Our target is a DUF952 domain-containing protein: MAALYHLVQQSLWEATKAAGAPYKPPTYDADGFTHLTQDPALLLGVANHFYAAIAGPFLVLEIDPARLPDKVVFEPAAPVGTTPAVHADAVLFPHLYGPIPAAAVVRELAVERGGDGAFLSIQGLPQARLLAG

Our starting binder is a nanobody, numbered sequentially along its chain: EVQLVESGGGVVQPGGSLRLSCAASGFTISGSDMYWYRQAAGIERELIATILSSGRALYVDSVKGRFTISRDNSENTMYLQMNSLRAEDTGLYYCARFELGRPIQIYWGQGTLVTVSS

Structure prediction before any mutation:
């Protein structure tokens, strides 16, 4: 199974590791699961859309799903509105029903941000760096 | 419901231009982050340009200076003006929008094909 990815505030990840505990993202209790991403091409879009307003450094955790003790379910996005819209390449999002244990993380990938908080690149992935235009 | 429809692709010679359109319905593009991806044969889909809700545009290095992303809020349409086209620009071009909320959702259309050949 291909690697899975998770964007995390660096300070929260480092605190979790120092405590020797598995990581729960801040939204875990409200969502009931941990959001993961399978397709690394989506990571900058997710980061810029969801996390741009959160200050400070981020990491991308590269996760080996074989090392996750909890269930991962790929769940479709539901269509909305009166006319069905089906994306040709609809992406099923992996949901981990549990926290991320440190043992499942195979790489911690550095994330570059601009002065306005925009997410520009993730080191160690093939995605090209974004530049101001 | 959210729908995105790409158009404007075609066959052009190297050095030519095309303008791609992404017509949106089910949401208002003003104040949204919008994205252009492309996928060439045998290559993973890549993010090439974005226009953030602030109006700020970001581009990958390979298209910066040649491509311009913009939006027309009165037409609820995003554009990608592609100038100085090269053979390596050949591929399917998708527009995309991430939906706020729980869970995170991504919407994009079927894509529009751009072929740059001499």
């Amino acid at each position: 199974m291909a690697a899975l990815y998770h964007l995390v505030q660096q300070s929260l990840w480092e605190a979790t590791k120092a405590a020797g505990a598995p990581y729960k993202p801040p939204t875990y209790d409200a969502d009931g699961f941990t959001h993961l991403t399978q397709d690394p091409a989506l990571l900058l879009g997710v980061a810029n859309h969801f996390y741009a307003a959160i200050a400070g450094p981020f990491l991308v955790l590269e996760i080996d799903p074989a090392r996750l003790p909890d269930k991962v379910v790929f769940e479709p996005a539901a269509p909305v509105g009166t006319t069905p819209a089906v994306h040709a390449d609809a992406v099923l999002f992996p949901h981990l029903y549990g926290p991320i244990p440190a043992a499942a993380v195979v790489r911690e990938l550095a994330v570059e941000r601009g002065g306005d908080g925009a997410f520009l690149s993730i080191q160690g992935l093939p995605q090209a760096r974004l530049l101001a235009g | 419901e959210v729908q995105l429809v790409e158009s404007g692709g075609g066959v052009v010679q190297p050095g030519g231009s095309l303008r791609l359109s992404c017509a949106a319905s089910g949401f208002t593009i003003s104040g949204s982050d919008m994205y252009w991806y492309r996928q060439a044969a045998g290559i993973e889909r890549e993010l090439i340009a974005t226009i953030l809700s602030s109006g700020r545009a970001l581009y990958v290095d390979s298209v910066k200076g040649r491509f311009t992303i913009s939006r027309d809020n009165s037409e609820n349409t995003m554009y990608l003006q592609m100038n100085s086209l090269r053979a390596e620009d050949t591929g399917l071009y998708y527009c995309a929008r991430f939906e706020l909320g729980r869970p995170i959702q991504i919407y994009w259309g079927q894509g529009t094909l751009v072929t740059v050949s001499s």

All structures and outcomes here are computed rather than measured, so real binding may differ.

We begin with Pro103→His in the binder's CDR3, which is predicted to favor binding strongly. Proline rests against the target's His95, whereas histidine only grazes its Phe33, His35 and Phe50. The benefit may be indirect: the binder's Leu52 and Ile104 gain contacts with target Asn48 and Val46, and its Glu99 backbone hydrogen-bonds to target His49. This becomes the current lead.

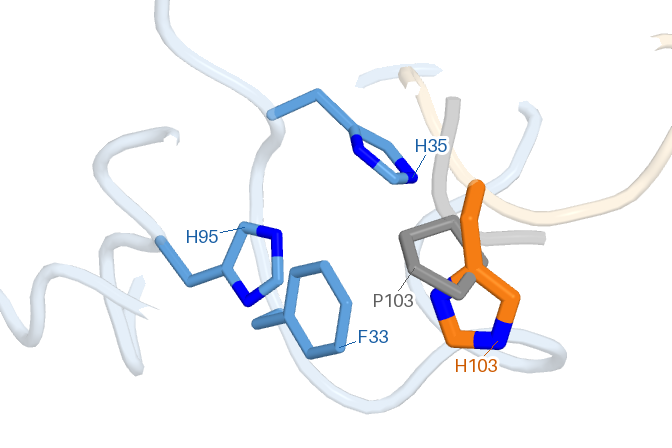
Pro103→His, with the old side chain gray, the new one orange, and target Phe33, His35 and His95 blue. Dashes in these pictures mark polar contacts in a single prediction; the discussion ignores those that don't recur across predictions.

Once Asp33→His is introduced in CDR1, the nanobody becomes a weaker binder in the prediction. Aspartate hydrogen-bonds to the target's His49; histidine touches that residue without the bond, which may explain the decline. We keep aspartate.

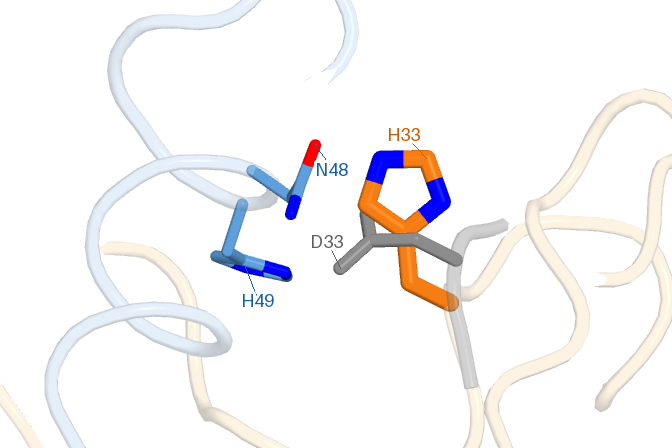
Asp33→His beside target Asn48 and His49.

Asp33→Tyr + Glu99→Thr + Leu100→Tyr yields a binder expected to grip far less firmly than the current lead. The original residues, from CDR1 and CDR3, all lie near the target's His49. The variant cannot be placed reliably, so its contacts offer no explanation.

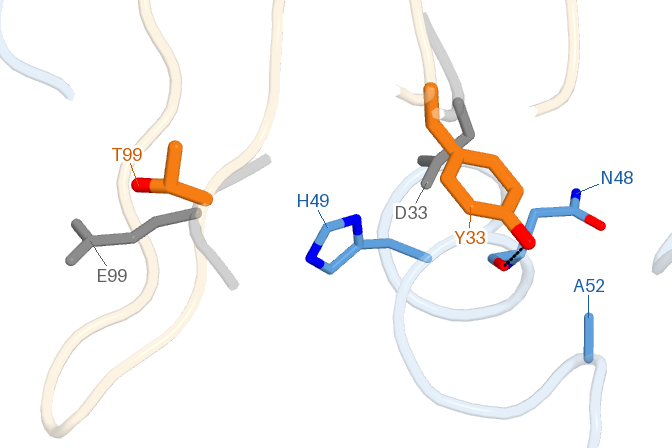
Asp33→Tyr + Glu99→Thr near target Asn48, His49 and Ala52.

Following Ile104→Leu + Gln105→Val in CDR3, the complex shows improved predicted binding. Leucine keeps contact with the target's Val46 and Phe93 but gives up His35 and Phe50. Position 105 leaves target Ala77 for Ala90 and Leu92, nonpolar neighbors that plausibly suit valine. We cannot credit either substitution alone, and both enter the current lead.

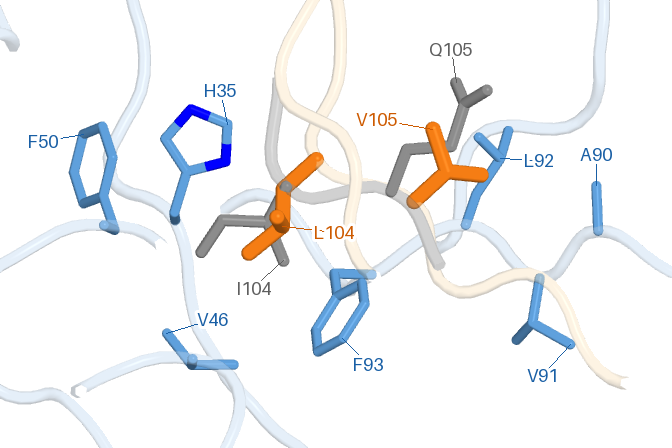
Ile104→Leu + Gln105→Val with target Val46, Ala90, Leu92 and Phe93.

The Asp33→Asn variant is predicted to bind worse. Asparagine has nearly aspartate's shape but no charge, and it bonds to the backbone of target Asn48 instead of to His49. That suggests the carboxylate itself matters, so aspartate stays.

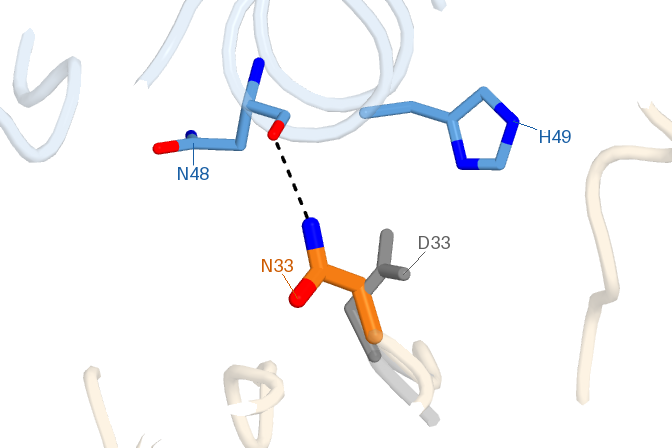
Asp33→Asn beside target Asn48 and His49.

Applied to the current lead, Leu58→Trp + Phe98→Ile strongly disfavors modelled binding. In CDR2, Leu58 nestles among the target's Leu120, Leu130, Leu131 and Ala132. In CDR3, Phe98 covers the target's helical surface from Leu42 to His49, along with Phe93. No dependable arrangement emerges for the variant, so crowding at 58 and lost coverage at 98 remain guesses.

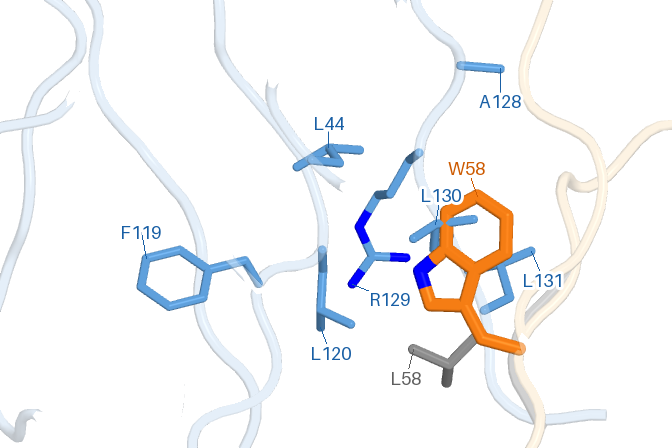
Leu58→Trp laid onto the earlier pose, near target Leu120, Leu130 and Leu131.

With Asp33→Tyr alone, the nanobody is expected to become a much weaker binder. The ring lies against target Asn48 and His49, but the hydrogen bond to His49 disappears. Added bulk apparently cannot replace that polar interaction.

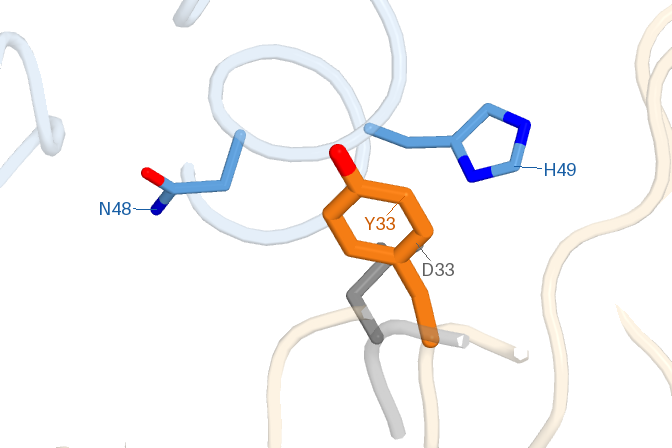
Asp33→Tyr beside target Asn48 and His49.

Leu100→Val yields a binder predicted to hold the target less firmly. Leucine reaches the target's Phe50, while the shorter valine merely brushes His49, and the binder's Phe98 loses target Leu42. Reach seems useful here, and we retain leucine.

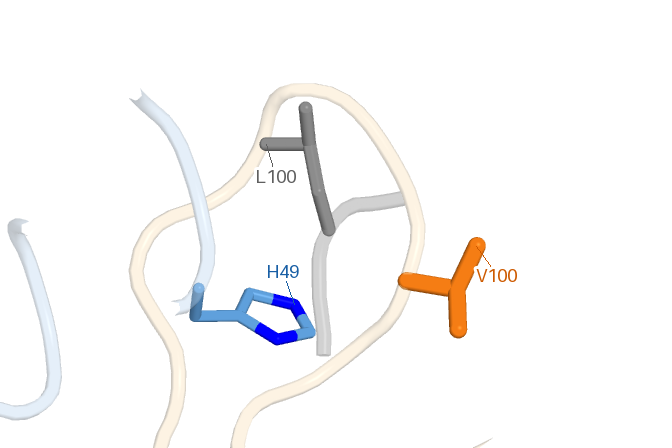
Leu100→Val near target His49, with the old binder laid onto the new pose.

Following Glu99→Asp, computed binding is severely impaired. Neither side chain makes much contact with the target. Elsewhere, however, the binder's Asp33, Tyr37 and Phe98 lose packing against target His49, Ala41 and Phe93, respectively. Perhaps drawing the charge closer to the backbone disturbs how CDR3 sits.

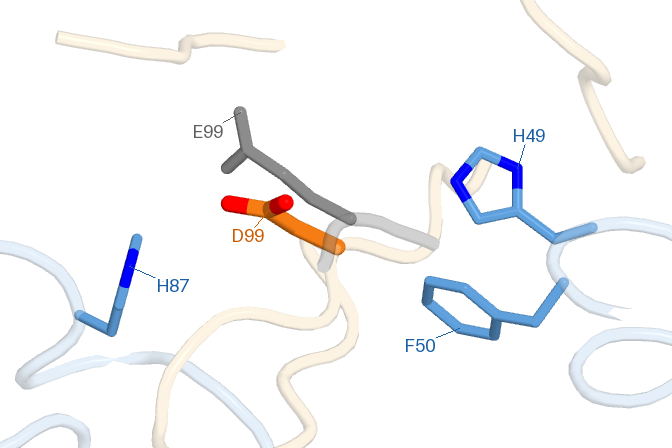
Glu99→Asp with target His49, Phe50 and His87.

The Phe98→Leu + His103→Gln + Tyr107→Trp variant, altered only in CDR3, is predicted to bind far worse. Glutamine finds a hydrogen bond to target Glu75, and tryptophan adds contacts with target His87 and Asp89. Leucine, though, loses phenylalanine's contacts with target Leu42 and Gly45 and its backbone bond to His49. Those losses may dominate, but this round cannot separate the substitutions.

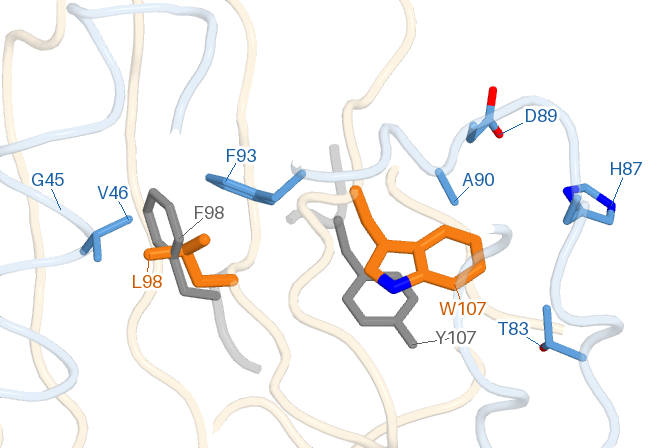
Phe98→Leu + Tyr107→Trp with target Gly45, Val46, His87, Asp89 and Phe93.

Applied to the current lead, Asp33→His + Phe98→Glu + His103→Arg is expected to disfavor binding heavily. It removes the aspartate that bonds to target His49, puts a charge where phenylalanine meets a largely nonpolar surface, and replaces the histidine beside target Leu92 and His95. Any of these could hurt, but the modelled complex is too uncertain to tell us.

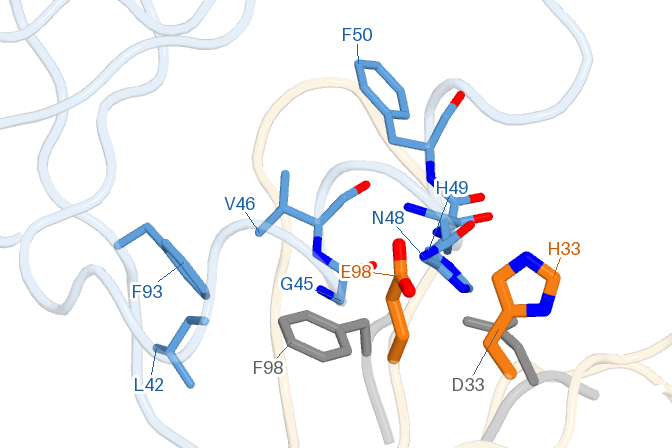
Asp33→His + Phe98→Glu laid onto the earlier pose, near target Val46, His49 and Phe93.

Once Asp33→Tyr + Leu104→Ala is introduced, predicted binding becomes much weaker. Tyrosine bonds to the backbone of target Asn48 rather than to His49, while alanine keeps target Phe93 and trades Val46 for Phe50. Tyrosine was already very costly alone, so we learn little about alanine.

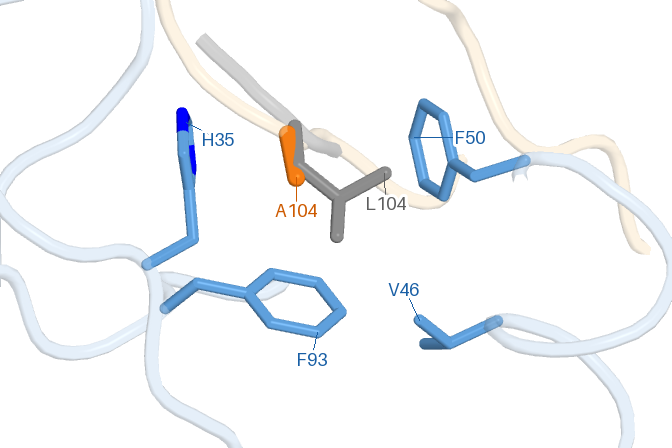
Leu104→Ala among target His35, Val46, Phe50 and Phe93.

Ile106→Leu in CDR3 yields a binder with a far looser predicted grip. Leucine preserves the backbone bond to target Val91 and the contact with Phe93, and even adds packing against Leu42 and Val91. But the binder's framework Tyr37 loses both its hydrogen bond and its packing with target Ala41. Different branching may shift the neighboring interface, and isoleucine stays.

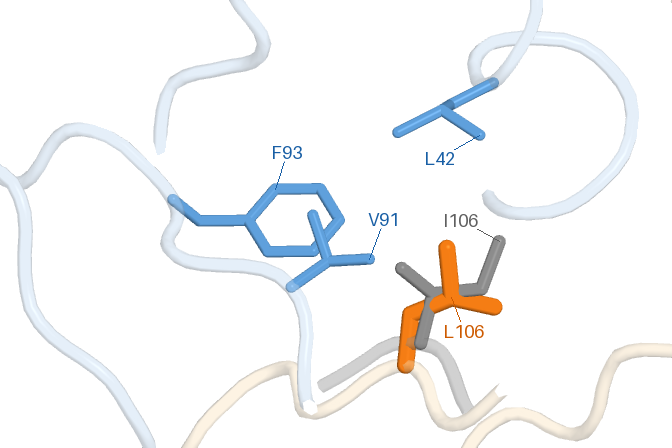
Ile106→Leu with target Leu42, Val91 and Phe93.

Following Glu99→Ala, modelled binding is essentially unchanged. Alanine, like glutamate, only skims the target near His49. The glutamate side chain thus seems dispensable, and aspartate probably introduced a problem of its own. The current lead keeps Glu99.

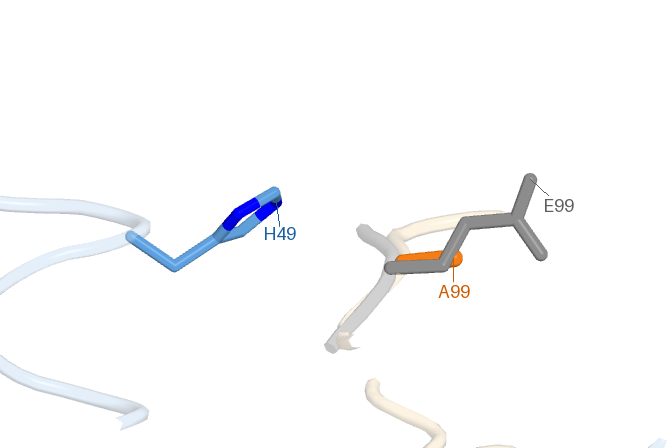
Glu99→Ala beside target His49.

The Phe98→Thr + Leu100→Thr + Ile106→Tyr variant is expected to bind far worse. Thr98 hydrogen-bonds to target His49 but abandons phenylalanine's other partners, and Thr100 loses target Phe50. Tyr106 adds bonds to the target backbone at Leu42 and Val46, yet these polar gains apparently cannot repay the lost hydrophobic packing.

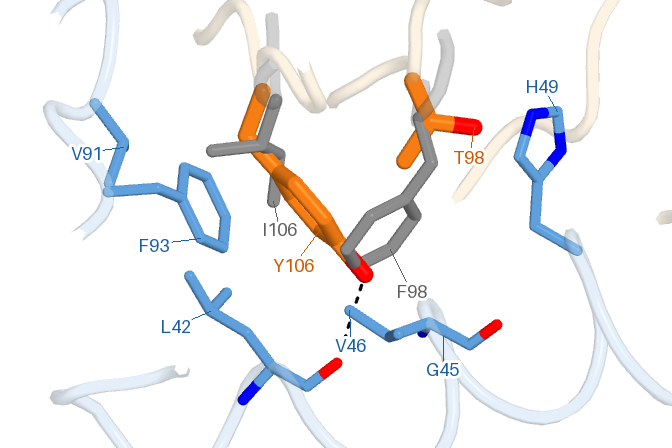
Phe98→Thr + Ile106→Tyr with target Leu42, Val46, His49 and Phe93.

Applied to the current lead, Leu52→Ile + Arg102→Val + Leu104→Met favors predicted binding. In CDR2, isoleucine touches target Asn48 just as leucine did. In CDR3, arginine only grazed target Phe33, and valine has no lasting partner. Flexible methionine retains target Val46 and Phe93, adds His35 and Phe50, and makes a backbone hydrogen bond to His35. That is a plausible source of the gain, although methionine is not tested alone. All three carry forward.

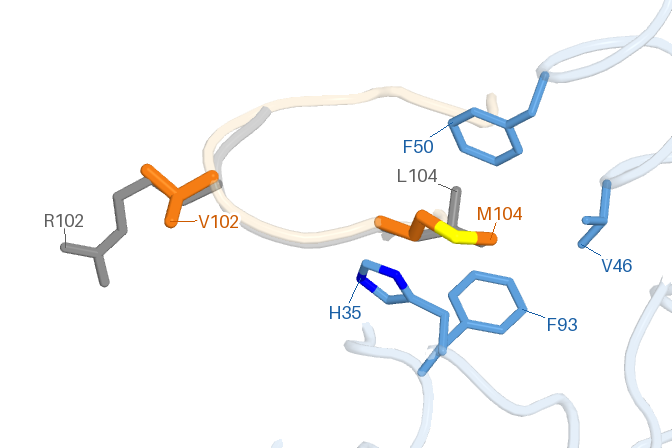
Arg102→Val + Leu104→Met with target His35, Val46, Phe50 and Phe93.

Once Asp33→Gln is introduced, the nanobody is predicted to be a much weaker binder. Longer and uncharged, glutamine touches target His49 without hydrogen-bonding to it, and the binder's His103 loses target Phe33. Again the short carboxylate seems to fit best, and we keep it.

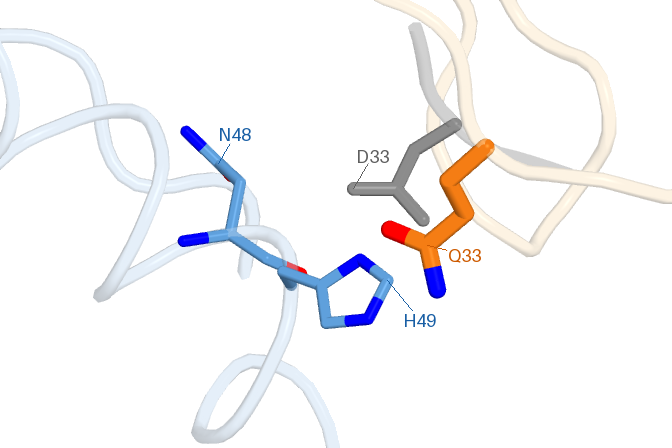
Asp33→Gln beside target Asn48 and His49.

The best design overall carries Leu52→Ile + Arg102→Val + Pro103→His + Ile104→Met + Gln105→Val. It is predicted to bind far better than the starting nanobody, with a confidently modelled interface.

Here is its sequence: EVQLVESGGGVVQPGGSLRLSCAASGFTISGSDMYWYRQAAGIERELIATIISSGRALYVDSVKGRFTISRDNSENTMYLQMNSLRAEDTGLYYCARFELGVHMVIYWGQGTLVTVSS

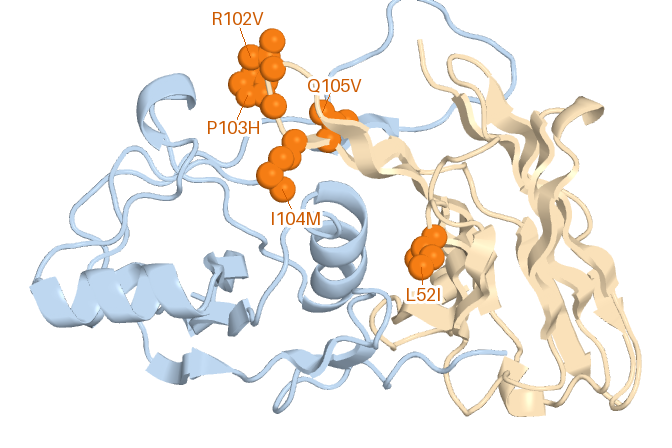
The final complex, with the target pale blue, the binder pale orange and the substituted side chains as orange spheres.

So what does this target want? The predictions favor a largely hydrophobic CDR3 against the target's Leu42, Val46, Phe50 and Phe93. On the binder, that means an aromatic Phe98, the reach of Leu100, the branching of Ile106 and, with credit shared among substitutions, Met104 and a small nonpolar Val105. They also favor histidine over proline at 103, and aspartate at 33 to hydrogen-bond with target His49. Outside these loops, the binder's Tyr37 meets target Ala41, and its Leu58 rests among the leucines near the target's C-terminus.

The predictions argue against replacing the binder's Asp33, even with asparagine, and against seemingly mild changes to aspartate at 99, valine at 100 or leucine at 106. Every variant lacking Phe98 also fares far worse, although each carries other substitutions. Here, a new contact is worth judging alongside whatever the rest of the interface gives up.